User: The target is DNA-directed DNA polymerase from Candidatus Nanohaloarchaea.

Target sequence: MGKVLQDRIDEAAEEVKTTIEALNSGNVDVEDLKIYTTLTKPPEEYGSTAPHVEAVKKAEKRGDSIEAETTVDYVITRGGKSISDKAELTKYAENYDAEYYIENQVIPVALRVLKVFGYTKDELKGKGRQSGLGQF

Starting nanobody: EVQLAESGGGLVEPGGSLRLSCAASGRISDLLLVGWGRQAPGKQRELVATIFLGFAKKYVDSVKGRFTISRDNAKNTVYLQMNSLKPEDTAVYYCNALLIGEDERVVDSWGQGTQVTVSS

In silico complex, binder last:
Amino acid sequence: MGKVLQDRIDEAAEEVKTTIEALNSGNVDVEDLKIYTTLTKPPEEYGSTAPHVEAVKKAEKRGDSIEAETTVDYVITRGGKSISDKAELTKYAENYDAEYYIENQVIPVALRVLKVFGYTKDELKGKGRQSGLGQF
Amino acid sequence: EVQLAESGGGLVEPGGSLRLSCAASGRISDLLLVGWGRQAPGKQRELVATIFLGFAKKYVDSVKGRFTISRDNAKNTVYLQMNSLKPEDTAVYYCNALLIGEDERVVDSWGQGTQVTVSS
């Protein structure tokens, strides 16, 4: 009997739930949340805002020199009006925006796999969970 | 079709270190959970480390504090840094991924394996 896939799916769902709980509790290291992107041209040559570009602009105001064709890493932090406003190069990030990571990274990837097996967003976020022994 | 390619295995003395790499290639829409399994002679294959989305890491007790899994978010590459290696770590190490192919099917995929041998 080979039902290995369902067991792996259930394990993944538990990892997702644990991850969401850790994000909400502040129990994830900022260094683990960095996003890598290549700065393909000087920041001033970008026609529209992007998180990595705004993070680089902030770093340059702090005295860093960052050349085009450089891969940078940044974190979406708390505070700011937009995702781009919240972005900081990892070395300057003192916190992170848990809701951003949950709603924009964890849930979209998790549900694409897990919804096929009956999991819902609310279940993964811990909403609508049953507690107590009478359930069984 | 998705392929997982391991590298970095070899022969090392007790107390030594190795770094395993796993590159994923092929038609992949998403990677949900990536990890490393190992199979020692005469034993069943066991998962020893997993990583979800580059930051949620889990280890079996026998490797905690000695092994570190990491993921390069700019690439489809996952690493296993193995420190303080013991003869008991001798095994074929396999990369594993729970992923979605381009056909939207969920697949639990394993690589071909790389040998790690720890002996004096």

All structures and binding outcomes here come from computation rather than experiment.

What does N96K, in the binder's CDR3, do in the first round?

Expert: It ranks far lower than the starting design. Binder N96 hydrogen-bonds to target R8, whereas the lysine variant cannot be placed reliably on the target. Repulsion between two positive side chains is a plausible cause. The start remains the incumbent.

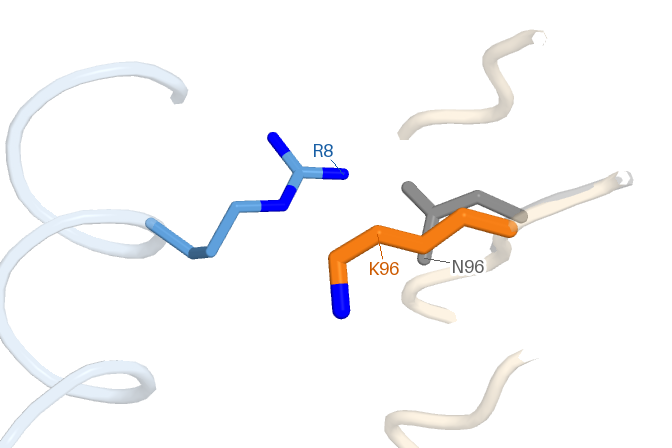
N96K is overlaid on the earlier design's pose, with the old side chain gray, the new one orange and target R8 blue. These views use one predicted model apiece and draw its polar contacts as dashes; a bond that most other predictions lack is treated as absent in the text.

User: What about N96D at the same position?

Expert: The modelled interaction gets weaker. Aspartate turns the hydrogen bond with target R8 into a salt bridge, and binder F52 gains contact with target E15. However, binder D30 loses its salt bridge to target R112, and binder L47 leaves R8. Those losses may outweigh the new charge pair, and N96 stays.

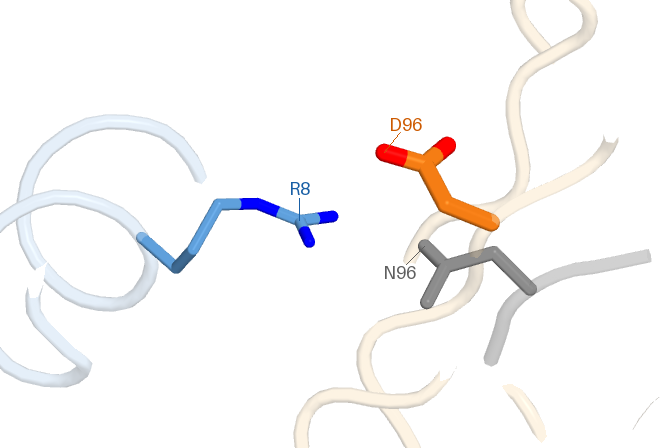
N96D is shown beside target R8.

User: How does D30I in CDR1 fare?

Expert: It is superior by the score and becomes the incumbent. The salt bridge to target R112 gives way to packing against V109 and R112, whose long aliphatic stem can accommodate a nonpolar neighbor. Elsewhere, binder F52 gains target E15, while binder L47 and I100 lose target R8 and R112 respectively, so the benefit may not be purely local.

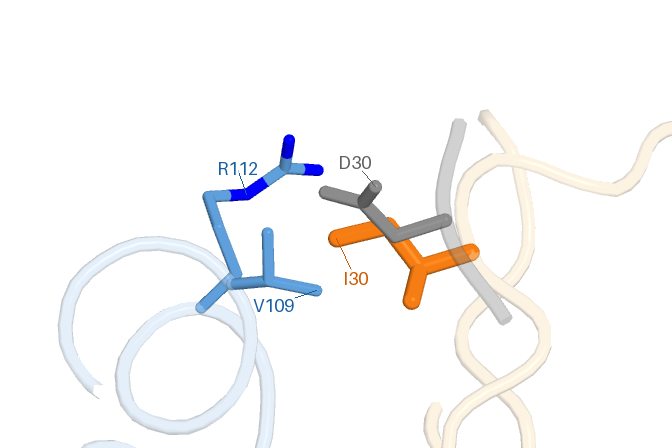
D30I is shown with target V109 and R112.

User: And F52L in CDR2?

Expert: This swap ranks higher and is carried forward. Phenylalanine lies against target E15, V16 and T19, and leucine keeps the first two. Target E15 also gains a hydrogen bond from binder T50 while losing its salt bridge with binder K58. The smaller side chain may let the loop settle differently against this helix.

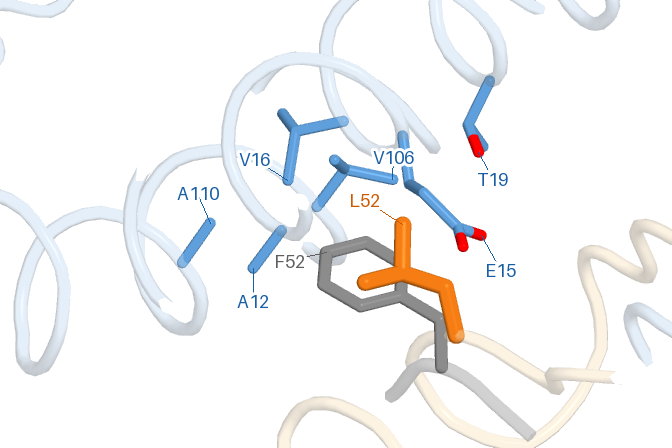
F52L is shown with target residues including E15, V16 and T19.

User: What happens if I30D now restores the aspartate?

Expert: The ranking is about the same, so I30 stays. Aspartate keeps contact with target V109 and recovers the R112 salt bridge, while binder L32, L98 and I100 add contacts. Isoleucine's earlier advantage apparently depends on the surrounding sequence.

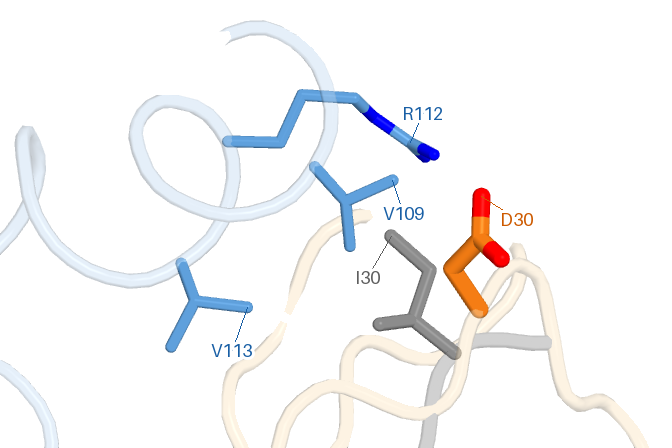
I30D is shown with target V109, R112 and V113.

User: What does K57R in CDR2 do?

Expert: The modelled interaction is essentially unchanged, and K57 is retained. Lysine only grazes target D32, while arginine forms a salt bridge with it. Binder F55 loses contact with target V28, which may offset any gain.

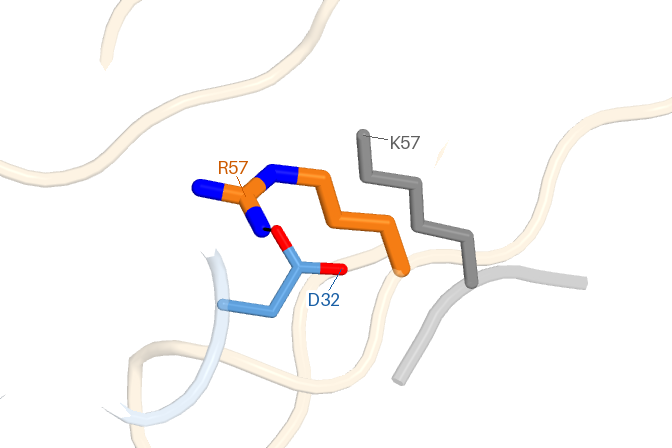
K57R is shown beside target D32.

User: How does L52I/F55L/K58R, all in CDR2, compare?

Expert: It is inferior by the score and is dropped. Binder F55 spans target T19, V28, D32, L33 and V106, but leucine reaches only target L33. Binder I52 adds target T19, and binder R58 forms a salt bridge to target E15 as T50's hydrogen bond to it disappears. Losing the ring's broad coverage is a likely cost, though no swap is isolated here.

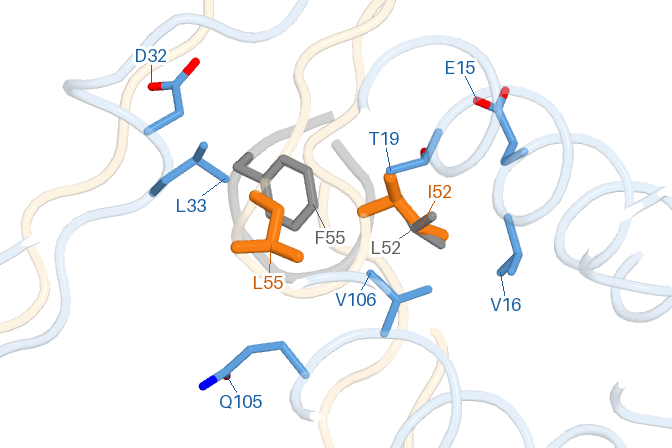
F55L and L52I are shown with target residues including V16, T19, D32 and L33.

User: What about L98W in CDR3?

Expert: It ranks far lower, leaving the incumbent in place. Binder L98 rests against target R8 and I9, and with tryptophan the prediction finds no dependable binding arrangement. The double ring may be too large for the space beside this helix.

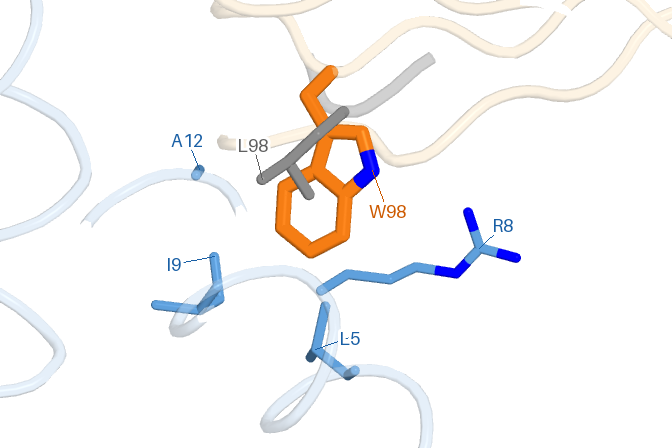
L98W is shown with target L5, R8, I9 and A12.

User: How does the round with A56R in CDR2 go?

Expert: The modelled interaction gets stronger, making this the incumbent. Alanine sits against target T19, whereas arginine only brushes T18, T19, A22, N27 and V28, which hardly explains the gain. The effect may be indirect: binder L53 reaches target A110, and binder K58 regains its salt bridge to target E15, although binder T50 loses its hydrogen bond.

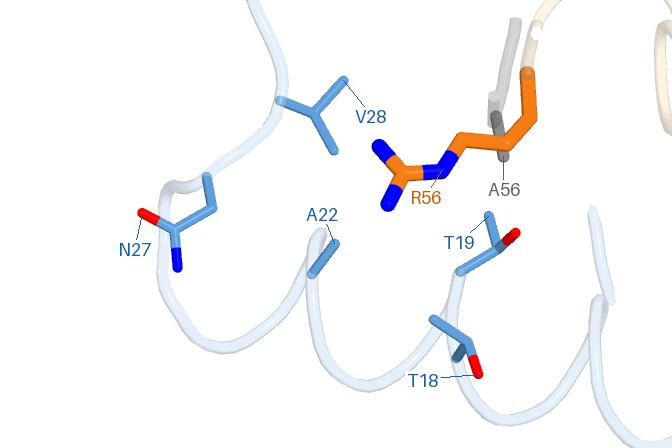
A56R is shown with target T18, T19, A22, N27 and V28.

User: And I30T in CDR1?

Expert: It is about level by the score, so I30 remains. Isoleucine's packing against target V109, R112 and V113 is replaced by a hydrogen bond to R112. A polar contact seems to serve about as well as a nonpolar one here.

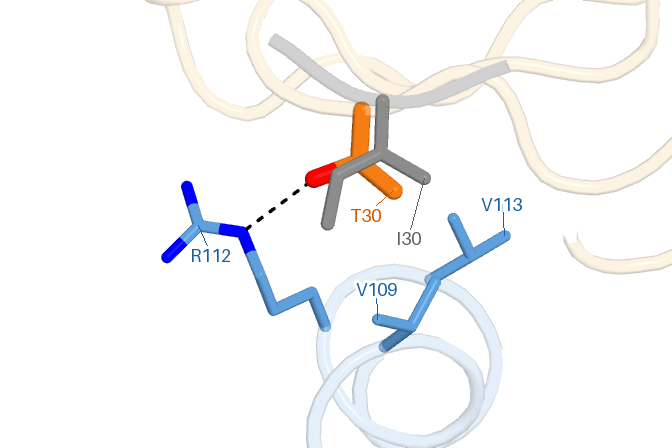
I30T is shown with target V109, R112 and V113.

User: What does L98Y in CDR3 do?

Expert: It is far inferior by the score, and L98 stays. Leucine touches target I9 in the incumbent, while the tyrosine variant has no trustworthy pose. Together with the tryptophan result, this suggests that the site has little room for a bulky aromatic.

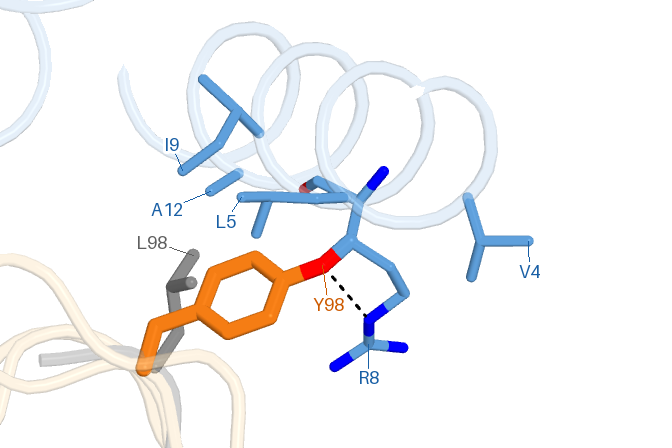
L98Y is shown with target V4, L5, R8, I9 and A12.

User: What if R56E reverses that charge in CDR2?

Expert: The design ranks lower, so R56 is kept. Glutamate replaces arginine's glancing contacts with packing against target T19, and other binder residues add contacts to target E15 and T19. Yet binder L53 loses target A110, and binder V106 loses target V116. Those nonpolar contacts may matter more, or a negative charge may be unwelcome near target E15.

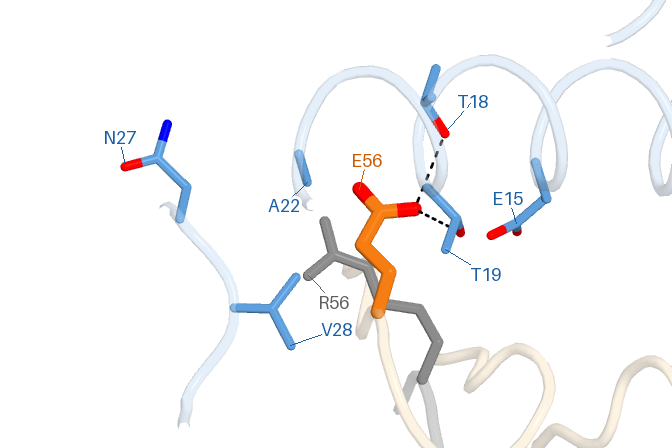
R56E is shown with target residues including E15, T18 and T19.

User: How does L32F in CDR1 fare?

Expert: The modelled interaction gets weaker, and the swap is dropped. Binder L32 meets a hydrophobic patch formed by target A110, V113 and L114. Phenylalanine keeps these and adds V16 and V109, but binder L53 and V106 lose target A110 and V116 respectively. The larger ring may gain its contacts by displacing other parts of the binder.

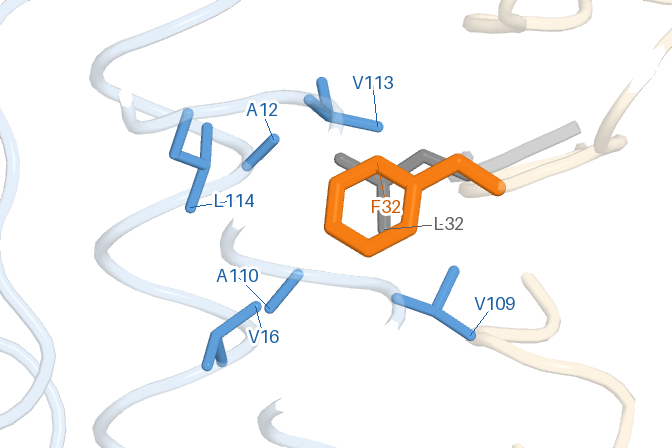
L32F is shown with target A12, V16, V109, A110, V113 and L114.

User: What about S29E/L52Q/N96D, with one swap in each CDR?

Expert: It ranks far lower, and the incumbent stands. Binder S29 lightly touches target R112, whereas glutamate finds no lasting partner. Binder Q52 keeps target E15 but loses the nonpolar V16, and binder V106 loses target V116. Binder D96 trades its hydrogen bond for a salt bridge to target R8 and touches M1. N96D is unfavorable alone in an earlier design, but the blame cannot be divided here.

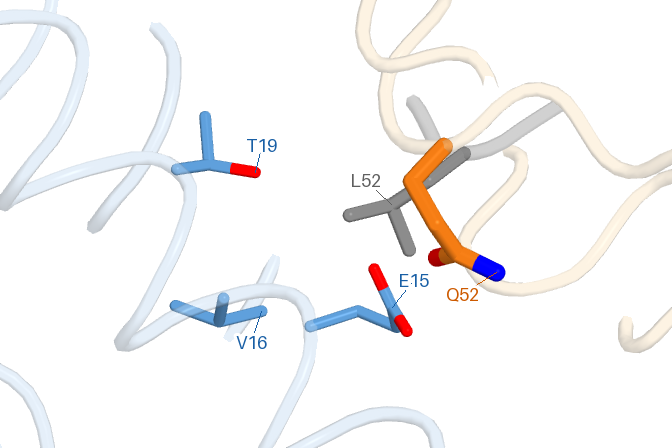
L52Q is shown with target E15, V16 and T19.

User: What does L32S in CDR1 do?

Expert: The modelled interaction gets much weaker, so L32 stays. Serine makes no stable contact where leucine covers target A110, V113 and L114. Binder I30, L53 and K58 also lose packing against target R112, A110 and E15 respectively. This suggests that leucine is a hydrophobic anchor that a small polar group cannot replace.

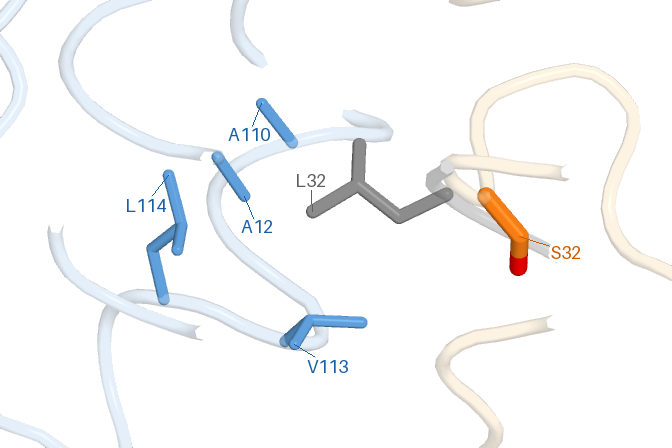
L32S is shown with target A12, A110, V113 and L114.

User: And I30Y in the same loop?

Expert: It ranks about the same and is not adopted. Of isoleucine's target partners V109, R112 and V113, tyrosine keeps only V109, and binder L33 loses target A12. Position 30 again appears tolerant of very different side chains.

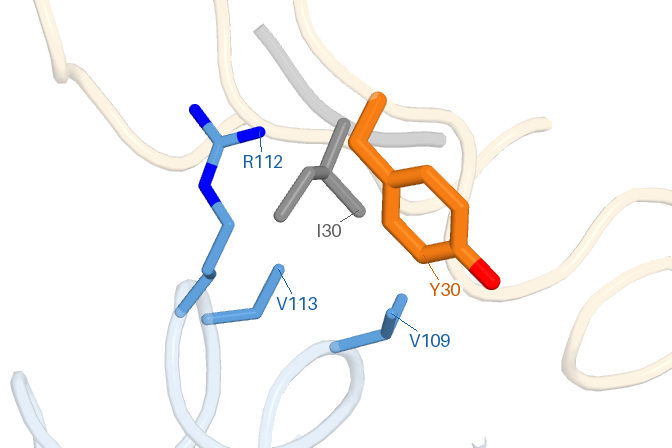
I30Y is shown with target V109, R112 and V113.

User: How does L32A/I100L/V107T, across CDR1 and CDR3, compare?

Expert: It is far inferior by the score and is discarded. Binder A32 retains only target V113 from leucine's patch. Binder position 100 shifts from target V113 to R112, while position 107 just skims target L5 either way. Shrinking L32 is a likely cause given the serine result, but the other swaps may contribute.

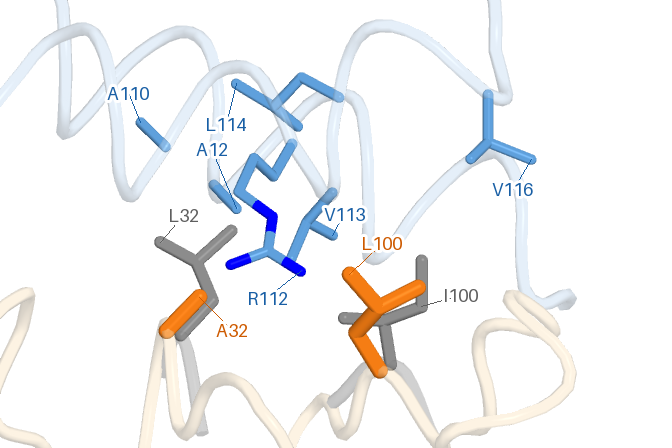
L32A and I100L are shown with target residues including A110, R112, V113 and L114.

User: What about L33K/L52F/D108Y, with one swap in each CDR?

Expert: This combination ranks higher and becomes the incumbent. Binder position 33 exchanges packing against target A12 for a salt bridge to E15, while binder F52 covers A12 as well as E15 and V16. Binder Y108 still lies against target R8, without aspartate's salt bridge. Binder K58 loses its packing against target E15, and binder N96 its hydrogen bond to target R8.

Since F52L ranks higher on its own earlier, phenylalanine may suit this design because K33 vacates target A12. No single swap can be credited, though.

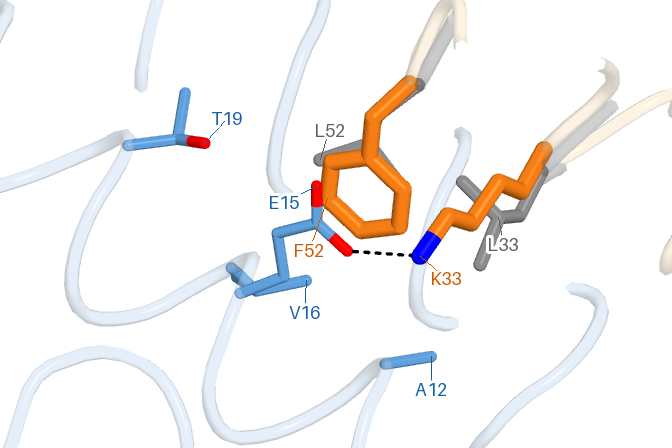
L52F and L33K are shown with target A12, E15, V16 and T19.

User: Which design is best overall?

Expert: That incumbent is, carrying D30I/L33K/A56R/D108Y, with position 52 back at its original phenylalanine. It ranks far higher than the start, and its interface is predicted with confidence.

Final sequence: EVQLAESGGGLVEPGGSLRLSCAASGRISILLKVGWGRQAPGKQRELVATIFLGFRKKYVDSVKGRFTISRDNAKNTVYLQMNSLKPEDTAVYYCNALLIGEDERVVYSWGQGTQVTVSS

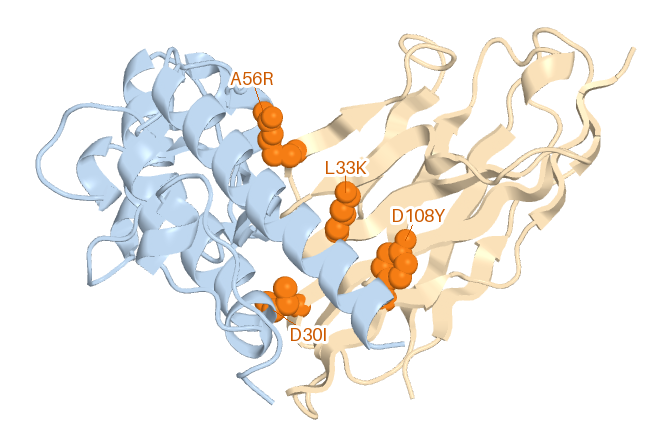
The whole final complex is shown with the target pale blue, the binder pale orange and side chains that differ from the start as orange spheres.

User: What does this target want from a binder?

Expert: The predictions favor well-sized hydrophobic side chains against its helices. The clearest cases are binder L32, against target A110 and V113, and binder L98, against target I9. Binder L53, I100 and V106 extend that nonpolar surface, while binder F55 spreads an aromatic ring across target T19, V28, D32, L33 and V106. Binder position 52 suits leucine or phenylalanine against target V16, apparently depending on its neighbors.

Around this core, the favored design pairs binder K33 and K58 with target E15 and places binder Y108 against target R8, though these choices are not tested singly. On the binder, arginine is preferred to alanine or glutamate at 56, and asparagine to lysine or aspartate at 96, while position 30 is permissive.

The predictions argue against shrinking or enlarging binder L32, putting bulky aromatics at 98 and, less certainly, removing the ring at 55 or making 52 polar. They also give little reason to add a salt bridge at the expense of contacts elsewhere.